Target, a methylated-DNA--protein-cysteine methyltransferase from Bacillota: MYYSTICSSPVGMLTLASDGNNLTGLWIEGQKYHGNTMAGEMVENKEIPVFERTRKWLDNYFAGGKPAVSEIPLAPAGGEFRQEVWKILCQIPYGSVITYGDIAKLIAEKRNRPGMSGQAVGGAVGHNPISIIIPCHRVVGSNGSLTGYAAGIDKKIQLLKLEGVDMSSLFVPKKGTAI

Starting minibinder, 70 residues: MSKKEEIIKKASKYFPEEELRKIYKKHSDISNSSFILQIYIYVKNGKLKFKSEEDKEKAEKMLAELYKKQ

Here is the predicted structure of the unmutated complex.
Amino acid sequence: MYYSTICSSPVGMLTLASDGNNLTGLWIEGQKYHGNTMAGEMVENKEIPVFERTRKWLDNYFAGGKPAVSEIPLAPAGGEFRQEVWKILCQIPYGSVITYGDIAKLIAEKRNRPGMSGQAVGGAVGHNPISIIIPCHRVVGSNGSLTGYAAGIDKKIQLLKLEGVDMSSLFVPKKGTAI
Amino acid sequence: MSKKEEIIKKASKYFPEEELRKIYKKHSDISNSSFILQIYIYVKNGKLKFKSEEDKEKAEKMLAELYKKQ
């Protein structure tokens, strides 16, 4: 049995998904791959405990708080590589950024696979099914390029500004290409 | 000696030990792999400086190797 609900936020309408115990999805309206990991029968129920916890987490976050990822039980669906990337994302502190290349370097070392590309990491980051809480917006391109956010660059900028990231070292690429 | 103390000792080859201990105090109850990742992220965000910039690649490789071992 899978559950869903919709709630509003400063970055637009959010869709939440759960297996009953864990949050399995959080998508911003219009986000690329919206709902692609929702499976089976979906029952709308806003009163599931994890949805209540998630709404409180989001309220705190958007009010300028720094709630921990660990406060919400997460079960994002994806293969082993995507899970490795998302695990690294969850460790990026509020107000900090790293690059797709940084993530690729860490995974390449762990897998003994030199030459792991930032593009492969970019695909995994873009398929993050739990936006905001798994902080894919904290991953930037080389030299501070703001590319590759599934909900759009304007939402990425909004989240980074909320977190107090120094925007002076970041830029919007002219073509808007990923990575 | 604890694993995090061991990590600090190895990392102090390239980073000021005092700064590494400040990071440790801020993140004292996270896993060893997460602690190493925090050191790496602090470096990438300019919040932790190398003792010498010429050792940048060696220091980053050492952090990645420590992370792999966890």
């Amino acid at each position: 049995m899978y559950y869903s609900t919709i709630c509003s936020s400063p970055v637009g309408m959010l869709t939440l998904a759960s297996d009953g115990n864990n949050l399995t999805g959080l998508w911003i309206e219009g986000q690329k791959y919206h709902g692609n990991t929702m499976a089976g029968e979906m029952v709308e129920n806003k009163e599931i405990p994890v949805f209540e916890r998630t709404r409180k987490w989001l309220d705190n976050y958007f009010a300028g708080g720094k709630p921990a990822v660990s406060e919400i039980p997460l079960a994002p669906a994806g293969g082993e590589f995507r899970q490795e990337v998302w695990k690294i994302l969850c460790q990026i502190p509020y107000g900090s950024v790293i690059t797709y290349g940084d993530i690729a370097k860490l995974i390449a070392e762990k897998r003994n696979r030199p030459g792991m590309s930032g593009q492969a990491v970019g695909g995994a980051v873009g398929h993050n099914p739990i936006s905001i809480i798994i902080p894919c917006h904290r991953v930037v391109g080389s030299n501070g390029s703001l590319t590759g956010y599934a909900a759009g660059i304007d939402k990425k900028i909004q989240l980074l500004k909320l977190e107090g990231v120094d925007m002076s070292s970041l830029f919007v690429p002219k073509k808007g290409t990923a990575i | 000696m604890s694993k995090k103390e061991e990590i600090i000792k190895k990392a102090s080859k390239y980073f000021p030990e005092e700064e590494l201990r400040k990071i440790y105090k801020k993140h004292s109850d996270i896993s060893n792999s997460s602690f190493i990742l925090q050191i790496y992220i602090y470096v990438k965000n300019g919040k932790l400086k190398f003792k010498s910039e010429e050792d940048k690649e060696k220091a980053e490789k050492m952090l990645a190797e420590l992370y792999k071992k966890q």

The target site comprises helical residues Ile88, Gln91, Asp102, Lys105, Leu106, Glu109 and Lys110, and loop residues Ile92, Pro93, Ser96, Val97 and Ile98. Below, residues numbered above 70 are the target's and the rest are the binder's. All structures and changes in binding are computed, not measured. Each design is compared with its parent, the best design so far.

## Design 1

Lys68, in binder helix 4, has no assignable contacts because the starting binder cannot be placed reliably. What does K68R do to binding?

Prediction: Improvement. Arg68 forms a salt bridge with Glu109 and packs against Asn112. Its long reach and broad charged tip probably help anchor the helix. K68R is carried forward.

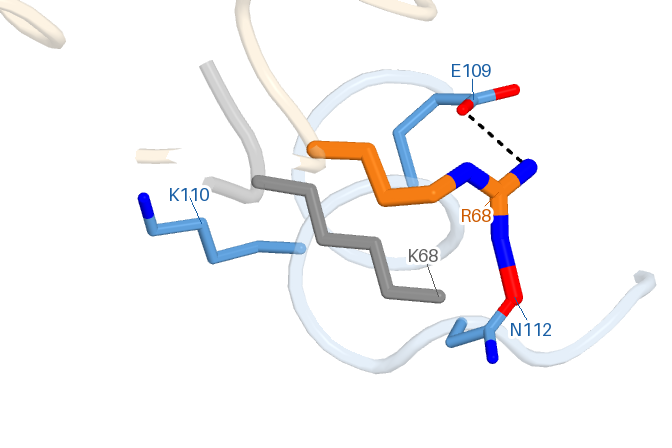
K68R near target Glu109, Lys110 and Asn112, with the old side chain gray, the new one orange and target residues blue. Dashes in these pictures mark polar contacts in a single prediction; the discussion ignores those that don't recur across predictions.

## Design 2

In helix 4, Ala64 touches Glu109, while Tyr67 packs against Leu106 and Lys110 and hydrogen-bonds to Lys110 through its backbone. Is A64L+Y67F worse at binding than the parent?

Prediction: No, it is far better. Leu64 reaches Lys105 as well as Glu109, and Phe67 keeps the tyrosine's contacts. Leucine may cover more of the target's side-chain stems, and phenylalanine has no hydroxyl to bury, but their contributions cannot be separated. Both are kept.

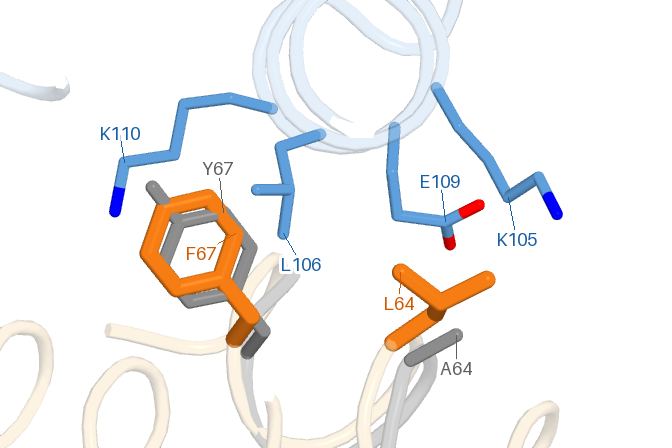
A64L+Y67F beside target Lys105, Leu106, Glu109 and Lys110.

## Design 3

Tyr40, in helix 3, hydrogen-bonds to Asp102 and rests against both it and Leu106. Is Y40N an upgrade?

Prediction: No, a large downgrade. The binder no longer has a dependable pose. Asparagine can donate a hydrogen bond, but is probably too short to replace the ring and its hydroxyl.

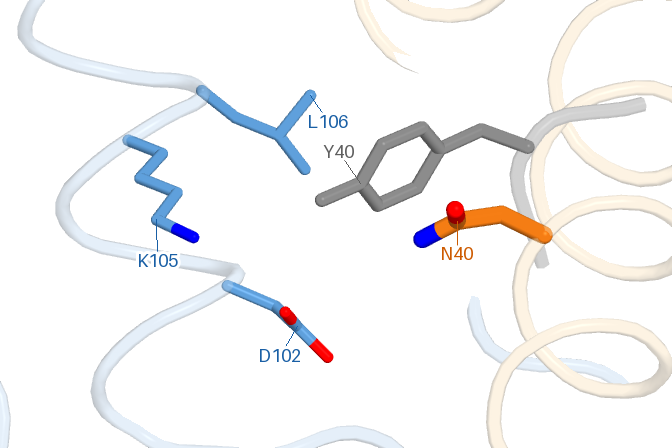
Y40N with target Asp102, Lys105 and Leu106.

## Design 4

Lys44, in helix 3, packs against Asp102 and forms a salt bridge with it, while lying near the similarly charged Lys105. What verdict describes the effect of K44E?

Prediction: Decline, and a steep one. No reliable placement emerges. Glutamate might suit Lys105, but repulsion from Asp102 likely outweighs that.

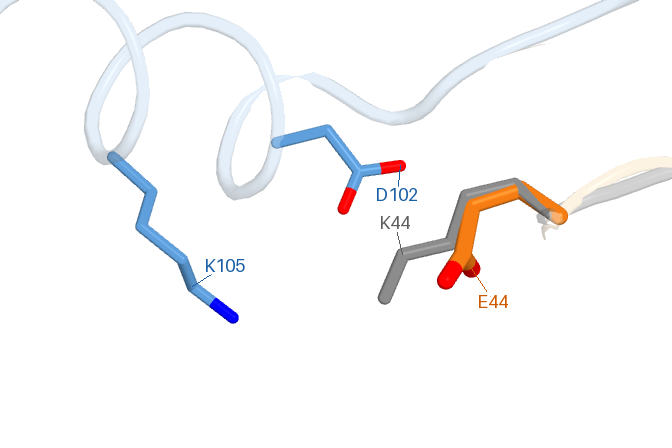
K44E laid onto the parent's pose, near target Asp102 and Lys105.

## Design 5

Asn45, in helix 3, touches Ser96 and hydrogen-bonds to the backbone of Val97. Does N45V bind less well than the parent?

Prediction: Yes, much less well. Val45 packs against Pro93 and Ser96 but cannot make the hydrogen bond. Ile41 also leaves Ile92, and Lys47 loses its bond to Ser96. A branched, nonpolar side chain may fit poorly against this loop's polar groups.

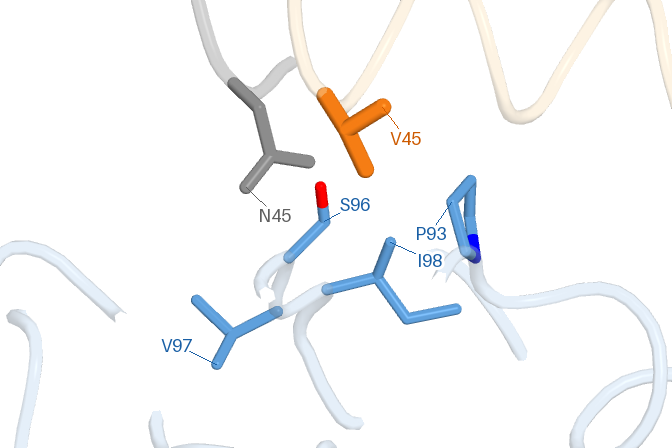
N45V beside target Pro93, Ser96, Val97 and Ile98.

## Design 6

The parent's Tyr40 contacts Leu106 and hydrogen-bonds to Asp102. Is Y40H a step up?

Prediction: No, a long step down. The pose becomes uncertain. Histidine offers a ring and a hydrogen-bond donor, but probably lacks the reach of tyrosine.

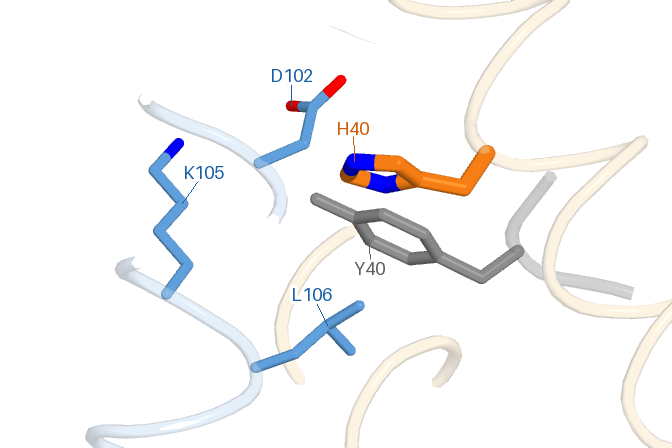
Y40H with target Asp102, Lys105 and Leu106.

## Design 7

Tyr40 lies against Asp102 and Leu106, and Lys47, in a binder loop, hydrogen-bonds to Ser96 and the Gly95 backbone. What follows from Y40P+K47Y?

Prediction: Decline, by a wide margin. The binder cannot be placed with confidence. Proline removes the hydroxyl and may distort helix 3, though losing the lysine's bonds could also matter.

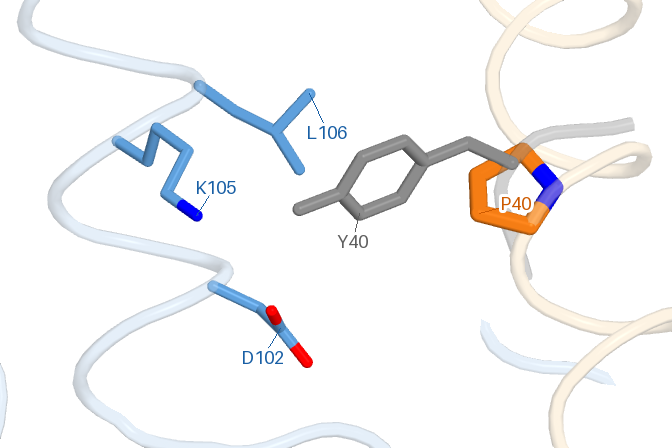
Y40P, with the variant laid onto the parent's pose, near target Asp102, Lys105 and Leu106.

## Design 8

In helix 3, Gln38 hydrogen-bonds to the backbone of Gln91, while Asn45 bonds to that of Val97 and touches Ser96. Is Q38E+N45Q a poorer binder than the parent?

Prediction: No, it is about equivalent. The binder shifts, with Glu38 meeting Pro93 and bonding to Ser96, and Gln45 only grazing Val97. Ser31, Ser33 and Ser34 make new contacts with Gln91, while Leu37 and Tyr40 leave Leu106, and Ile41 leaves Ile92. Gains and losses seem to cancel, and the parent stays.

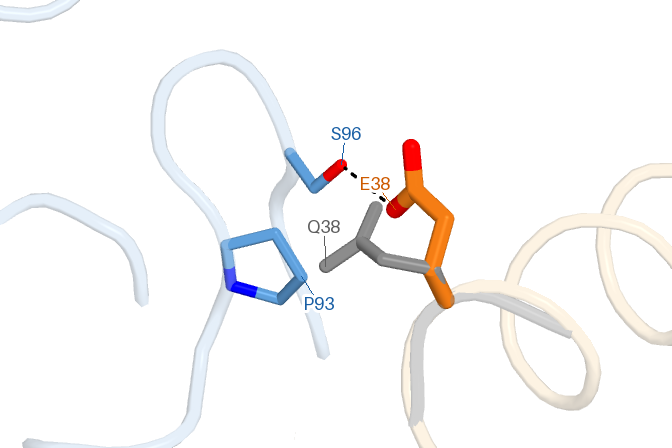
Q38E near target Pro93 and Ser96, with the old binder laid onto the new pose.

## Design 9

Leu37, in helix 3, packs against Gln91 and Leu106. Is L37Q an upgrade?

Prediction: No, a major downgrade. Gln37 keeps both neighbors, touches Ile88 and hydrogen-bonds to its backbone. Gln38 gains Pro93, and Phe67 loses its backbone bond to Lys110. The contacts alone do not explain the drop, but burying an amide among nonpolar side chains may be costly.

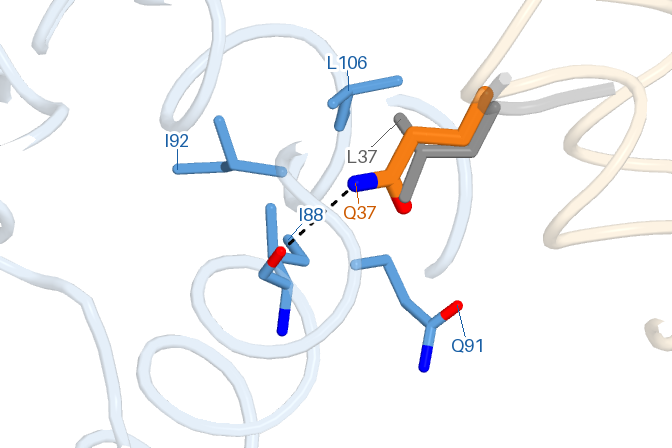
L37Q among target Ile88, Gln91, Ile92 and Leu106.

## Design 10

Tyr40 and Lys44 both hold Asp102, by a hydrogen bond and a salt bridge respectively. Which word sums up Y40I+K44R?

Prediction: Decline, a large one. In a shifted pose, Arg44 keeps the salt bridge, touches Thr99 and bonds to the Val97 backbone, but Ile40 merely brushes Leu106. Ile41 loses Ile92 and Pro93. Given the other results at position 40, the missing tyrosine is the likelier cause.

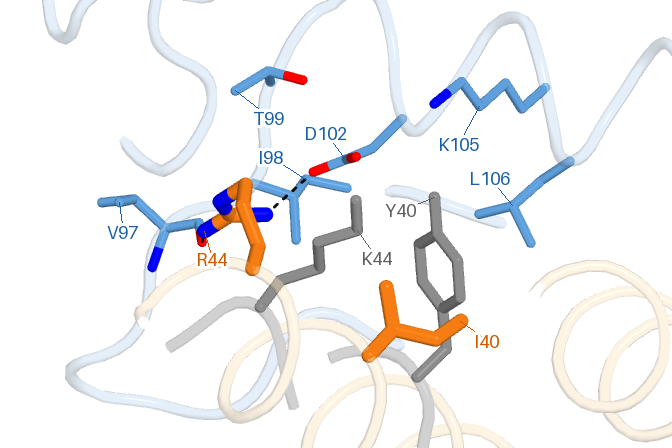
Y40I+K44R with target Val97, Ile98, Thr99, Asp102, Lys105 and Leu106.

## Design 11

Lys44 supplies the parent's salt bridge to Asp102. Is K44H worse at binding than the parent?

Prediction: Yes, far worse. His44 makes no lasting contact, and the binder shifts, bringing its serines against Gln91 and taking Leu37 and Tyr40 off Leu106. Shorter and mostly uncharged, histidine is probably a poor partner for the aspartate.

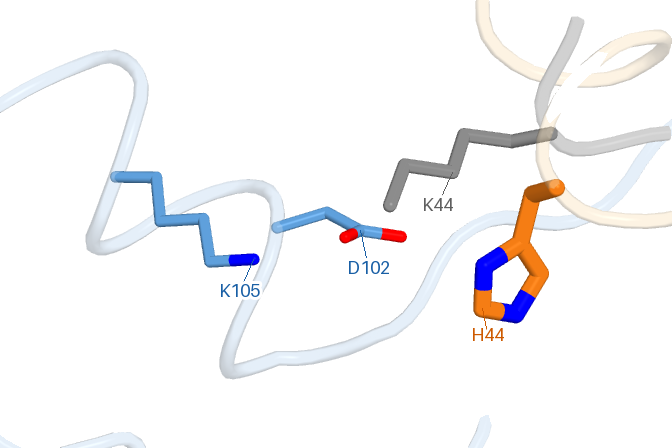
K44H near target Asp102 and Lys105.

## Design 12

Leu37 sits against Gln91 and Leu106, and Leu64 against Lys105 and Glu109. Does L37I+L64Q improve on the parent?

Prediction: No, it falls far behind. No trustworthy pose is found. Isoleucine's different branching or glutamine's polarity could spoil the packing, and neither can be singled out.

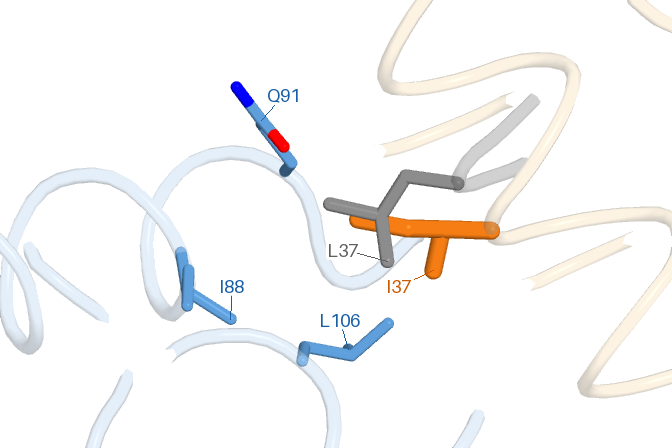
L37I with target Ile88, Gln91 and Leu106.

## Design 13

The same two leucines link helix 3 to Gln91 and Leu106, and helix 4 to Lys105 and Glu109. How does L37P+L64I affect binding?

Prediction: Decline, and a severe one. Ile64 retains both partners, whereas Pro37 keeps only Gln91. New contacts from His27 and Tyr42 to Pro93 do not make up the difference. Proline is the stronger suspect, since it gives up Leu106 and tends to disrupt helices.

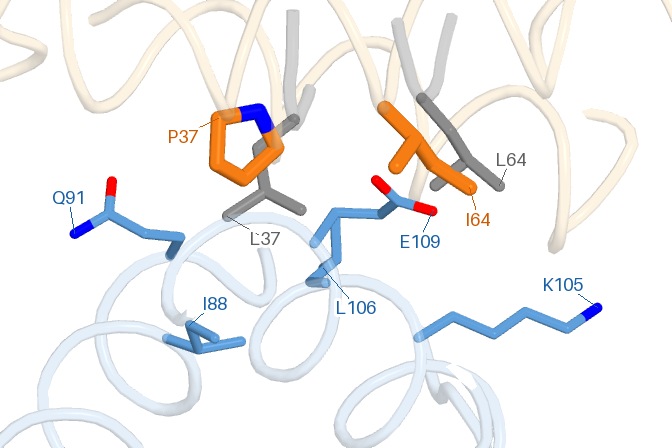
L37P+L64I with target Ile88, Gln91, Lys105, Leu106 and Glu109.

## Design 14

Leu64 covers Lys105 and Glu109, while Phe67 lies on Leu106 and Lys110. Is L64K+F67W a weaker binder than the parent?

Prediction: Yes, much weaker. Lys64 touches only Glu109, with no salt bridge. Trp67 keeps the old contacts and adds Glu109 and a bond to the Leu106 backbone. The contacts leave the drop largely unexplained, though a positive charge near Lys105 or an oversized ring could contribute.

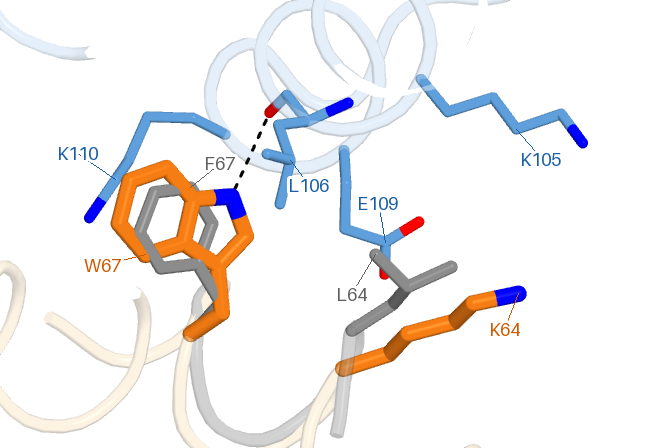
L64K+F67W beside target Lys105, Leu106, Glu109 and Lys110.

## Design 15

Leu64 rests on Lys105 and Glu109. Is L64V an upgrade?

Prediction: No, more of a sidegrade. Val64 touches just Lys105. Phe67 loses its contacts with Lys110, while Lys44 is no longer close to the like charge of Lys105, which may compensate. A smaller nonpolar residue seems tolerable here, but the parent is retained.

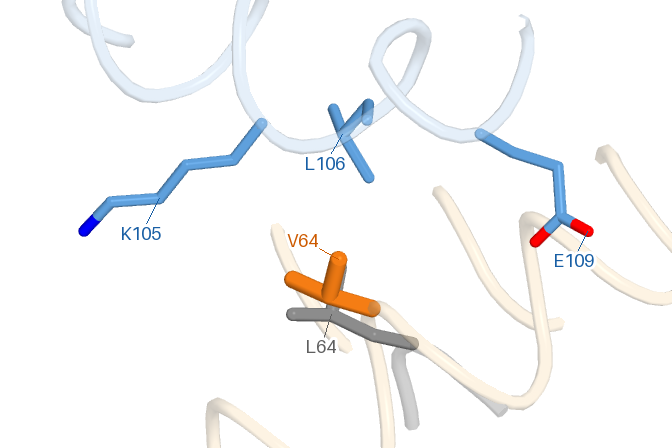
L64V near target Lys105, Leu106 and Glu109.

## Design 16

Ser34, in helix 3, hydrogen-bonds to Gln91, and Phe67 packs against Leu106 and Lys110. What verdict fits the effect of S34M+F67M?

Prediction: Decline, a sharp one. The binder has no well-defined position. Removing the serine's hydroxyl, trading a rigid ring for a flexible chain, or both may be responsible.

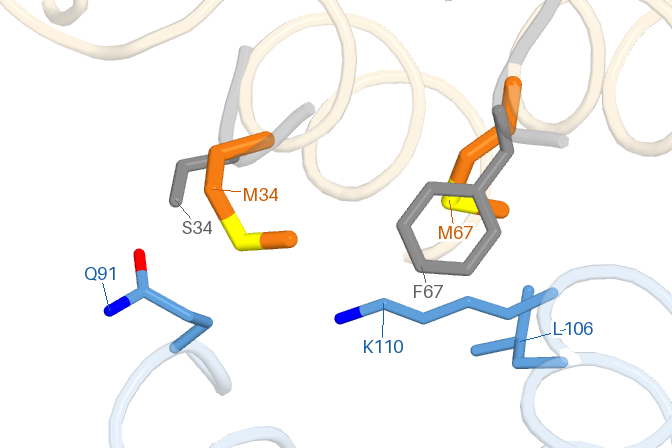
S34M+F67M with target Gln91, Leu106 and Lys110.

## Design 17

Lys44 pairs with Asp102 near Lys105, and Asn45 touches Ser96 and bonds to the Val97 backbone. Is K44R+N45Q worse at binding than the parent?

Prediction: No, it is better. Arg44 keeps the salt bridge without the close approach to Lys105, and Gln45 has no stable contact. The binder shifts so that Ser31, Ser33 and Ser34 gain contacts with Gln91, while Tyr40 leaves Leu106 and Ile41 leaves Ile92. Similar shifts occur in designs 8, 10 and 11, so movement alone cannot explain the gain. Arginine and Tyr40 may hold Asp102 especially well together, though neither mutation is tested alone. Both are kept.

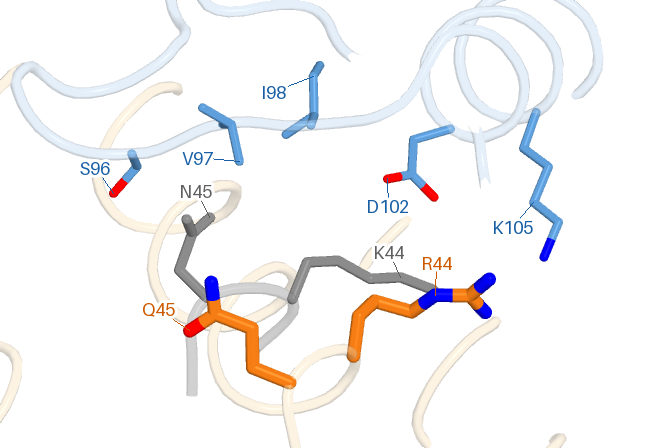
K44R+N45Q with target Ser96, Val97, Ile98, Asp102 and Lys105.

## What the target wants

The best design is design 17, carrying K44R+N45Q+A64L+Y67F+K68R: MSKKEEIIKKASKYFPEEELRKIYKKHSDISNSSFILQIYIYVRQGKLKFKSEEDKEKAEKMLLELFRKQ

It is predicted to bind far better than the starting binder, with a confidently modelled interface.

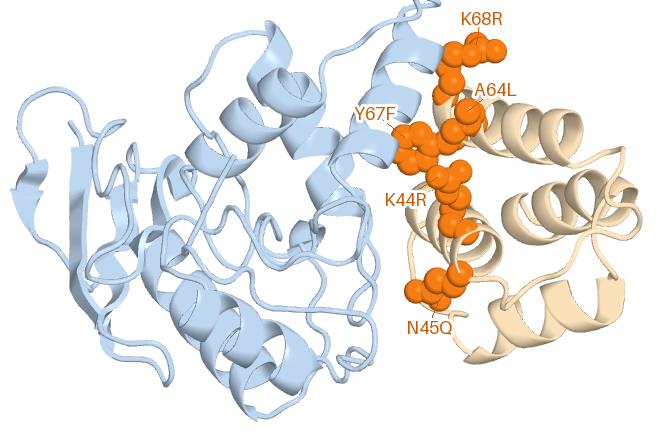
The final complex, with the target pale blue, the binder pale orange and side chains that differ from the start as orange spheres.

In binder helix 3, the predictions favor tyrosine at 40 and a long, positive side chain at 44, both engaging target Asp102. Leu37 and Ile41 supply nonpolar packing across Gln91, Ile92, Pro93, Ser96 and Ile98. Ser31, Ser33 and Ser34 meet Gln91, and Gln38 bonds to Ser96. Position 45 appears to suit an amide, even without a direct contact.

In helix 4, they favor leucine or valine at 64, phenylalanine at 67 against Ile88, Gln91 and Leu106, and arginine at 68. Arg68 and Lys61 both form salt bridges with Glu109.

The predictions argue against replacing Tyr40, and against glutamate or histidine at 44, glutamine at 37 and valine at 45. Prolines in helix 3, polar residues at 64, and tryptophan or methionine at 67 also look unfavorable, although these appear only alongside other mutations.